User: A glutamate sits among largely hydrophobic strand residues at one site on a FixH family protein. What makes a nanobody suit this surface?

Target: MTSRLLLLIPLSPLVACGPEAPATIVSAWSESGAALLSLDADTVSLGHDTLTLTVHDEVGEGLVGLSLTIEATMPDMGHGEGSVEILEEGGGVYLLTTHLDMTGLWILDGVILGEPADPFLLAVEAW

Starting nanobody: QVQLVESGGGLVQPGGSLRLSCAASGSTSGILTMGWYRQAPGEQRESVASMLTGGTANYADSVKGRFTISRDNAKNTVALQMNSLKPEDTAVYYCHALSIRGVKYEMYWGQGTQVTVSS

Predicted complex (target, then binder):
């Protein structure tokens, strides 16, 4: 029996309950709420760098086999050229290789491909 | 919508100090970064310093060691302590903030405050 209770889960509103844990640009839910996407840093080197993206479902299990796209753009500047390549590492972990050519704030506009597509938004700074 | 109000600019001699301050008001939930850009006449606006809500501070190479950014998340304010000012620091300094809600973002800018470093 049973119970599952519980778990749990419910819990994860913890993100909403973290009082002085600052809201960060490195963690966001997808639009559908099905995936929590987290970066392991909020800043990358200007030019070439790497980041780890971790993607979990609502109960904290890693989402494997996803097809993801990420476009990097600078808000309000329009001149930077950016790209992000994605390689799945397993267990819900995806390696991002960034190439961002201007210092400052970059929006990472992502989509988990599928039917329907499930967008998400993160940000990093390049310095 | 968020309003940013800057203060603290002015005229100072080389080697002097100024402290800029910026307060955010309005719908401030979701502000993730606050910081400063500057623009000198005829130049593009450039990032000077930023601070993320988690306390990470970033600085342009030209100001490292001279400028210090600090942030009070409870009051949604950010300050820039500028020491050892040089004539090349002369610019209009703009406070900025990034707000994210869901899959949308907004970048907010203050009105700008003039900093002039001149004998």
């Amino acid at each position: 029996m049973t119970s599952r209770l519980l778990l749990l889960i419910p819990l994860s509103p913890l993100v909403a309950c973290g009082p002085e844990a600052p809201a960060t640009i490195v963690s966001a839910w997808s639009e559908s709420g099905a995936a929590l996407l987290s970066l392991d840093a909020d800043t990358v080197s200007l030019g070439h760098d790497t980041l780890t993206l971790t993607v979990h479902d609502e109960v904290g299990e890693g989402l494997v086999g996803l097809s993801l796209t990420i476009e990097a753009t600078m808000p309000d500047m329009g001149h930077g050229e950016g790209s992000v390549e994605i390689l799945e590492e397993g267990g819900g972990v995806y390696l991002l290789t960034t190439h961002l050519d201007m210092t400052g704030l970059w929006i990472l506009d992502g989509v988990i491909l599928g039917e329907p597509a499930d967008p998400f938004l993160l940000a990093v700074e390049a310095w | 919508q968020v309003q940013l109000v800057e203060s603290g600019g002015g005229l100072v001699q080389p080697g002097g100090s100024l402290r800029l301050s910026c307060a955010a008001s309005g719908s401030t939930s979701g502000i993730l970064t606050m910081g400063w850009y500057r623009q000198a006449p005829g130049e593009q606006r450039e990032s000077v310093a930023s601070m993320l809500t988690g306390g990470t501070a970033n600085y342009a190479d030209s100001v490292k060691g001279r400028f210090t950014i600090s942030r009070d998340n409870a009051k949604n304010t950010v300050a820039l302590q500028m020491n050892s000012l040089k004539p090349e620091d002369t610019a209009v300094y703009y406070c900025h903030a990034l707000s994210i809600r869901g899959v949308k973002y907004e970048m907010y800018w203050g009105q700008g405050t003039q900093v002039t470093v001149s004998s």

Model: The structures and binding effects described here all come from computational prediction, not laboratory measurement. Numbering runs sequentially along each chain, without an antibody scheme. Initially, the binder's CDR2 loop meets that glutamate, target Glu125, along with Asp42 and Thr43, while CDR3 covers target Leu105, Ile107 and Leu121.

User: Binder Leu52 rests against target Ile25 and Asp42, and framework Tyr59 grazes target Trp127. What happens to binding with Leu52Pro and Tyr59Glu?

Model: Binding probably improves, and this design becomes the baseline. Pro52 contacts target Asp42 and Glu125, while Glu59 stays peripheral. Proline may steady CDR2, but the two substitutions cannot be credited separately.

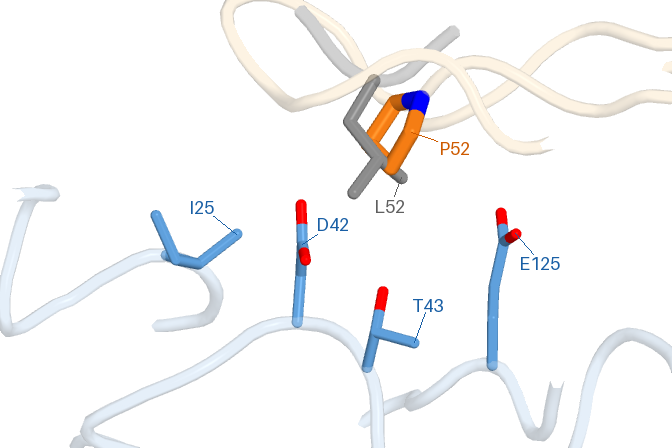
Leu52Pro is shown with the old side chain gray, the new one orange, and target Ile25, Asp42, Thr43 and Glu125 blue. Here and below, any dashes link polar atoms that lie close in one sampled model; the text counts only contacts that most of the models share.

User: Binder Leu32, in CDR1, now lacks a steady contact, while Asn58, in CDR2, hydrogen-bonds to target Glu125 and touches Trp127. Would weaker binding be expected with Leu32Tyr and Asn58Ile?

Model: Yes, weaker binding is predicted, so neither is kept. Tyr32 reaches target Val26 and Ala123, bonding to the latter's backbone. Ile58 touches target Thr43, Glu125 and Trp127 without a hydrogen bond. That loss may matter, though either substitution could be responsible.

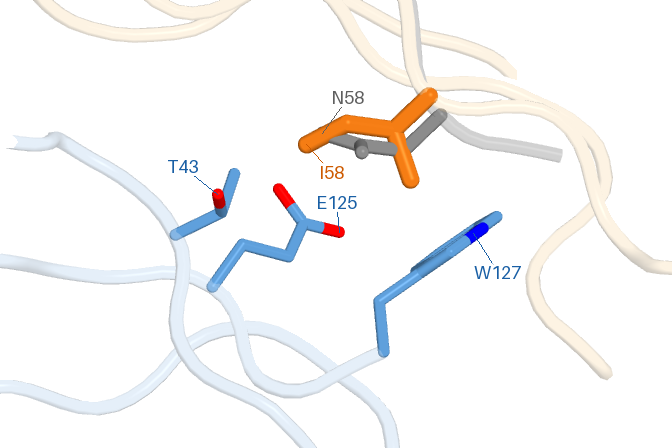
Asn58Ile is shown with target Thr43, Glu125 and Trp127.

User: Is Leu32Trp, replacing that same unengaged leucine, expected to keep, gain or lose binding?

Model: It is likely to gain binding, and joins the baseline. Trp32 spans target Val26, Asp42, Leu105, Ala123, Val124 and Glu125. Its broad indole ring plausibly covers strand surface that leucine leaves exposed.

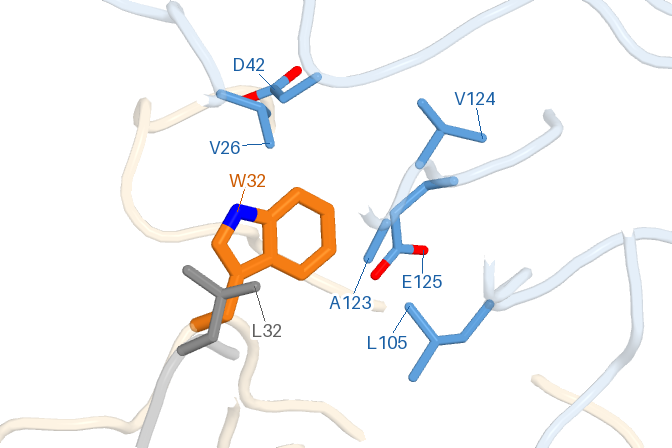
Leu32Trp is shown with target Val26, Asp42, Leu105, Ala123, Val124 and Glu125.

User: In this baseline, binder Asn58 only leans on target Trp127, and Gly102, in CDR3, skims target Leu121. Evaluate Asn58Leu with Gly102Arg: better binder, worse or equivalent?

Model: A far worse binder is predicted, and both are dropped. Leu58 contacts target Thr43, Glu125 and Trp127, while Arg102 hardly engages. A hydrophobic side chain may suit that partly polar patch poorly, but the arginine's share is unknown.

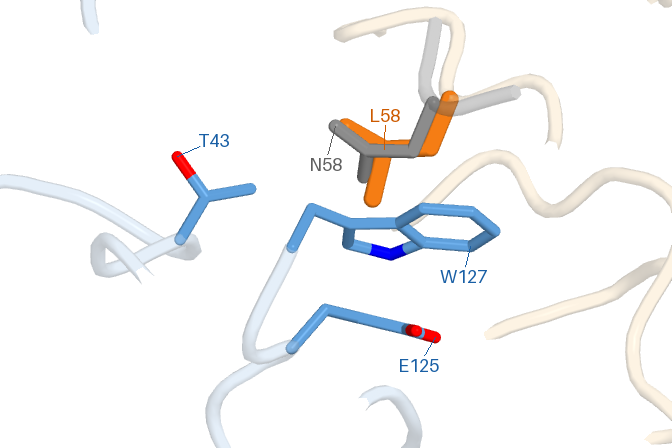
Asn58Leu appears beside target Thr43, Glu125 and Trp127.

User: Binder Thr56, in CDR2, hydrogen-bonds to target Asp42 and touches Thr43. What happens with Thr56Ala?

Model: Binding probably deteriorates, so threonine stays. Alanine scarcely reaches Asp42, and binder Thr33 and Pro52 lose their contacts with target Glu125. New contacts from the framework apparently cannot make up for removing the hydroxyl that pairs with the aspartate.

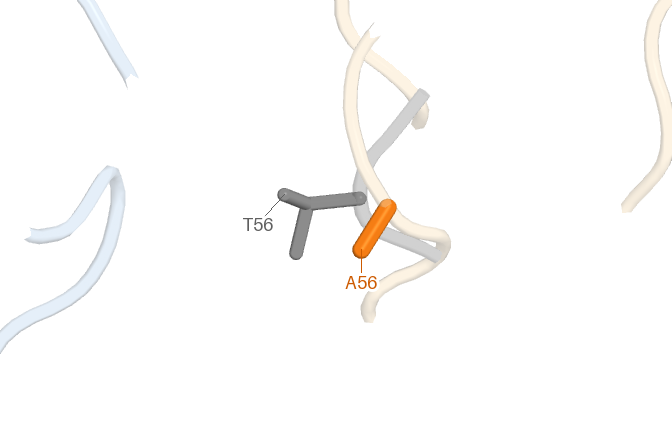
Thr56Ala is shown with the old binder laid onto the new pose and no target residue near enough to draw.

User: Binder Leu98, in CDR3, lies against target Leu105 and Ile107. Would one anticipate Leu98Ile binding less well?

Model: Yes, weaker binding is expected, and the baseline stands. Ile98 keeps target Leu105 but trades Ile107 for Pro75. Branching nearer the backbone probably fits this hydrophobic patch less well.

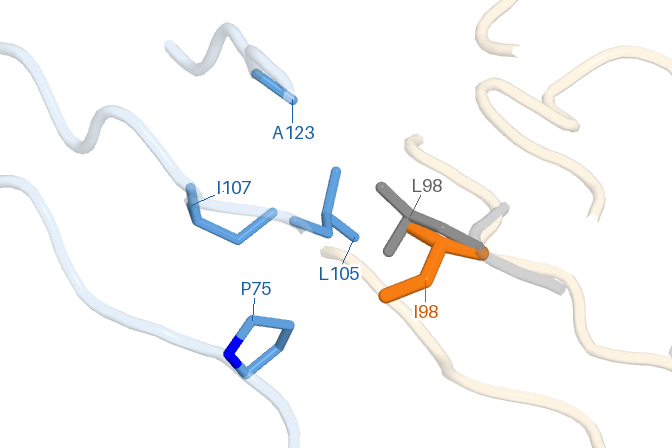
Leu98Ile is shown with target Pro75, Leu105, Ile107 and Ala123.

User: Binder Trp32 covers target Val26, Asp42, Leu105 and Ala123 through Glu125. Is Trp32Tyr expected to keep, gain or lose binding?

Model: It is likely to lose binding, so tryptophan remains. Tyr32 retains only target Val26, suggesting that a smaller ring with a polar tip settles poorly across this surface.

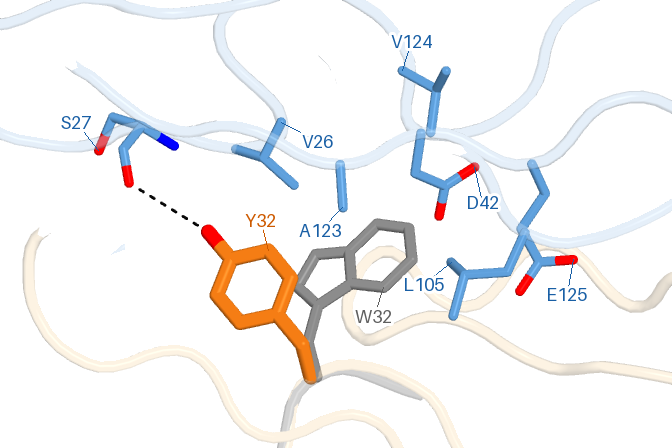
Trp32Tyr is shown with target Val26, Ser27, Asp42, Leu105, Ala123, Val124 and Glu125.

User: Binder Asn58 still rests on target Trp127. Evaluate Asn58Thr: better, worse or equivalent?

Model: Far worse, by prediction, and it is not kept. Thr58 also touches Trp127, so local contacts do not explain the drop. Elsewhere, binder Trp32 loses target Asp42, and binder Thr33 loses target Leu105 and Glu125. Asparagine may help position the wider interface, which would also fit the isoleucine and leucine designs.

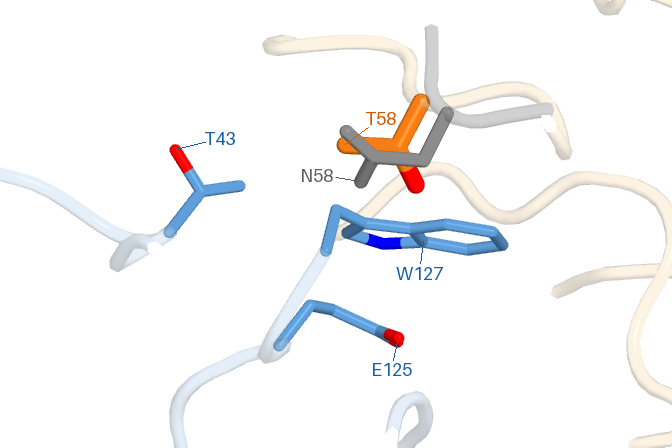
Asn58Thr appears beside target Thr43, Glu125 and Trp127.

User: Binder Thr33, in CDR1, touches target Leu105 and hydrogen-bonds to Glu125. What happens with Thr33Ser?

Model: Binding probably improves, making this the baseline. Ser33 gives up Leu105 but keeps the Glu125 bond, and the backbone of binder Thr56 gains a bond to target Asp42. Removing the methyl group may let the loops settle more favorably.

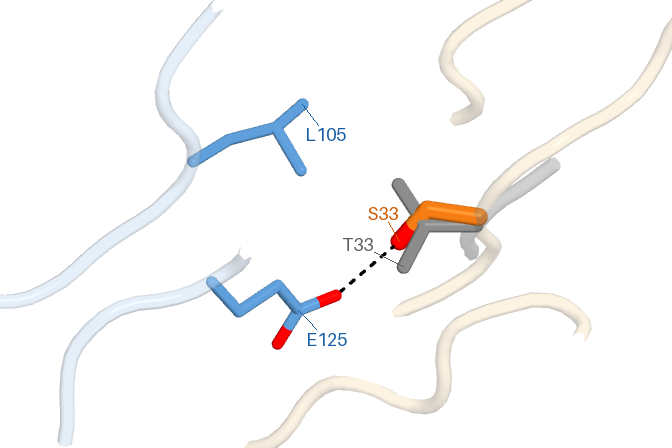
Thr33Ser is shown with target Leu105 and Glu125.

User: Binder Trp32 now contacts target Asp42, Leu105 and Ala123 through Glu125, while Lys104, in CDR3, brushes target Leu121. Would weaker binding be expected with Trp32Phe and Lys104His?

Model: No, comparable binding is predicted, and the baseline is unchanged. Phe32 covers target Val26, Ala123 and Val124, and His104 remains marginal. A ring without tyrosine's hydroxyl may be adequate here, though the paired substitution leaves that uncertain.

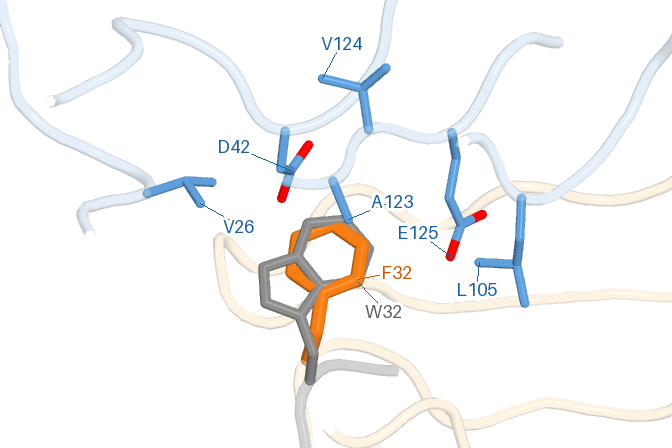
Trp32Phe is shown with target Val26, Asp42, Leu105, Ala123, Val124 and Glu125.

User: Binder Ser50, in CDR2, hydrogen-bonds to target Glu125. Should Ser50Leu keep, gain or lose binding?

Model: It is likely to keep it, but is not carried forward. Leu50 nestles against target Gly104, Leu105, Glu125 and Trp127. This packing may offset losing both the serine's bond and binder Thr56's backbone bond to target Asp42.

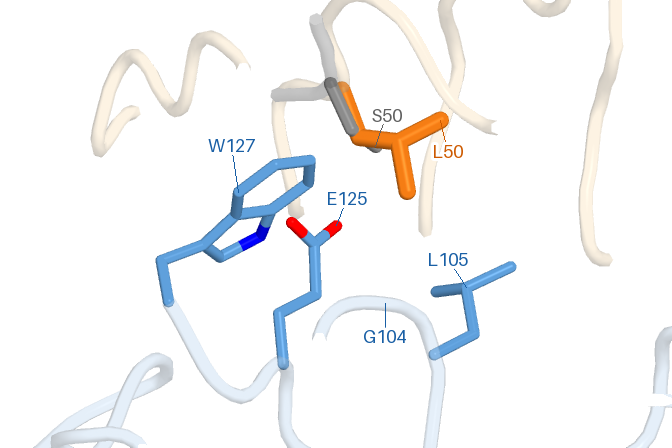
Ser50Leu is shown with target Gly104, Leu105, Glu125 and Trp127.

User: Binder Ser33 also bonds to target Glu125. Evaluate Ser33Asp: better, worse or equivalent?

Model: A worse binder is predicted, so serine stays. Asp33 touches target Leu105 but puts a negative charge beside Glu125, and binder Asn58 loses the hydrogen bonds it makes to target Thr43 and Glu125 in this baseline. Repulsion is the likely cause.

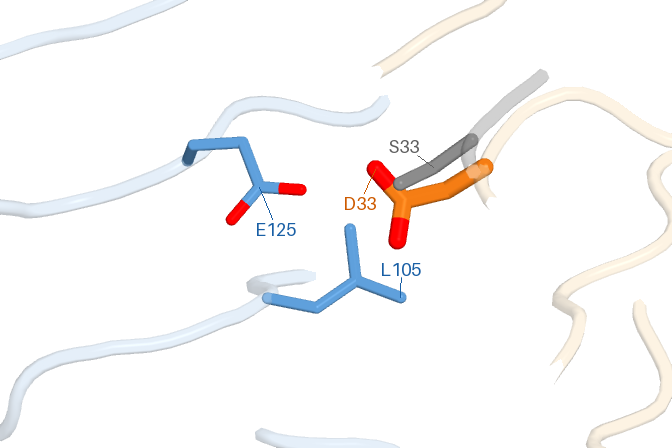
Ser33Asp appears beside target Leu105 and Glu125.

User: Binder Gly54, in CDR2, bonds through its backbone to target Asp42. What happens with Gly54Lys?

Model: Binding probably stays level, and glycine is retained. Lys54 only grazes Asp42 despite its opposite charge, and binder Gly55 also loses its backbone bond there. A new contact between binder Trp109 and target Asp76 may compensate.

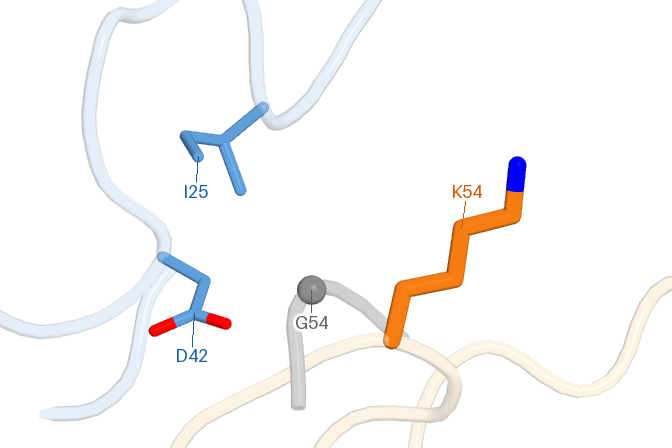
Gly54Lys is shown with target Ile25 and Asp42.

User: Binder Pro52 sits against target Asp42 and Glu125. Would one anticipate Pro52Asn binding less well?

Model: Yes, weaker binding is predicted, so proline remains. Asn52 hydrogen-bonds to Asp42, but binder Gly54, Gly55 and Thr56 all lose their backbone bonds to it. Proline plausibly shapes the turn that presents those backbone groups.

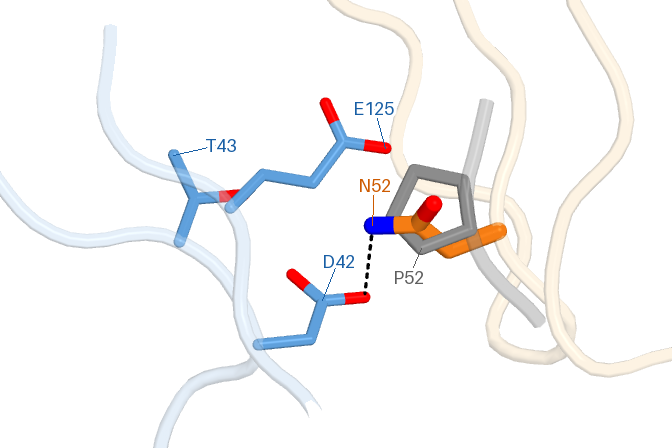
Pro52Asn is shown with target Asp42, Thr43 and Glu125.

User: Binder Thr56 bonds to target Asp42 through both backbone and side chain, and touches Thr43. Is Thr56Ser expected to keep, gain or lose binding?

Model: It is likely to keep it, leaving the baseline as it is. Ser56 preserves both bonds and adds one to target Thr43. Together with the alanine design, this suggests that the hydroxyl matters more than the methyl.

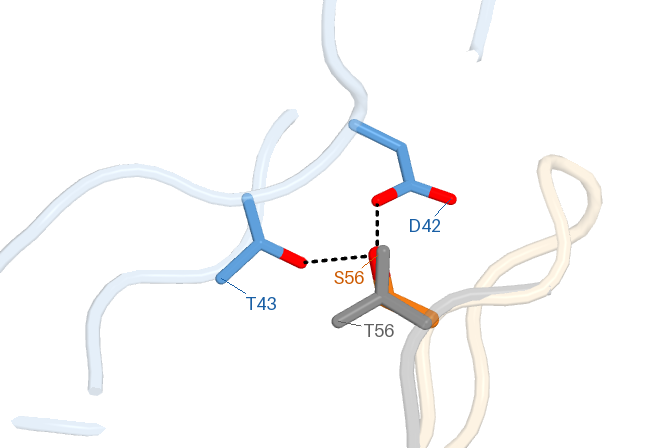
Thr56Ser is shown with target Asp42 and Thr43.

User: Which design is best overall?

Model: The one carrying Leu32Trp, Thr33Ser, Leu52Pro and Tyr59Glu. It is predicted to bind far better than the starting nanobody, with a confidently modelled interface.

Its sequence: QVQLVESGGGLVQPGGSLRLSCAASGSTSGIWSMGWYRQAPGEQRESVASMPTGGTANEADSVKGRFTISRDNAKNTVALQMNSLKPEDTAVYYCHALSIRGVKYEMYWGQGTQVTVSS

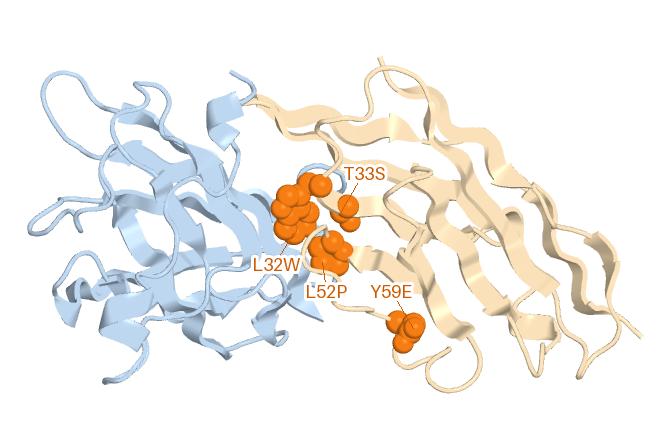
The final complex shows the target in pale blue and the binder in pale orange, with side chains that differ from the start as orange spheres.

User: What does this target want from a binder?

Model: The predictions favor neutral hydrogen-bond donors around target Glu125 and Asp42. For Glu125, that means serine at binder position 33 and asparagine at 58, while position 50 accepts serine or leucine. For Asp42, it means proline at binder position 52, a CDR2 turn offering its backbone, and a hydroxyl at 56.

They also favor a broad aromatic at binder position 32, with tryptophan best supported, over target Ala123 and Val124, and leucine at binder position 98 against target Leu105 and Ile107. On the binder, they argue against tyrosine at 32, a negative charge at 33, asparagine at 52, alanine at 56, isoleucine at 98, and replacing Asn58.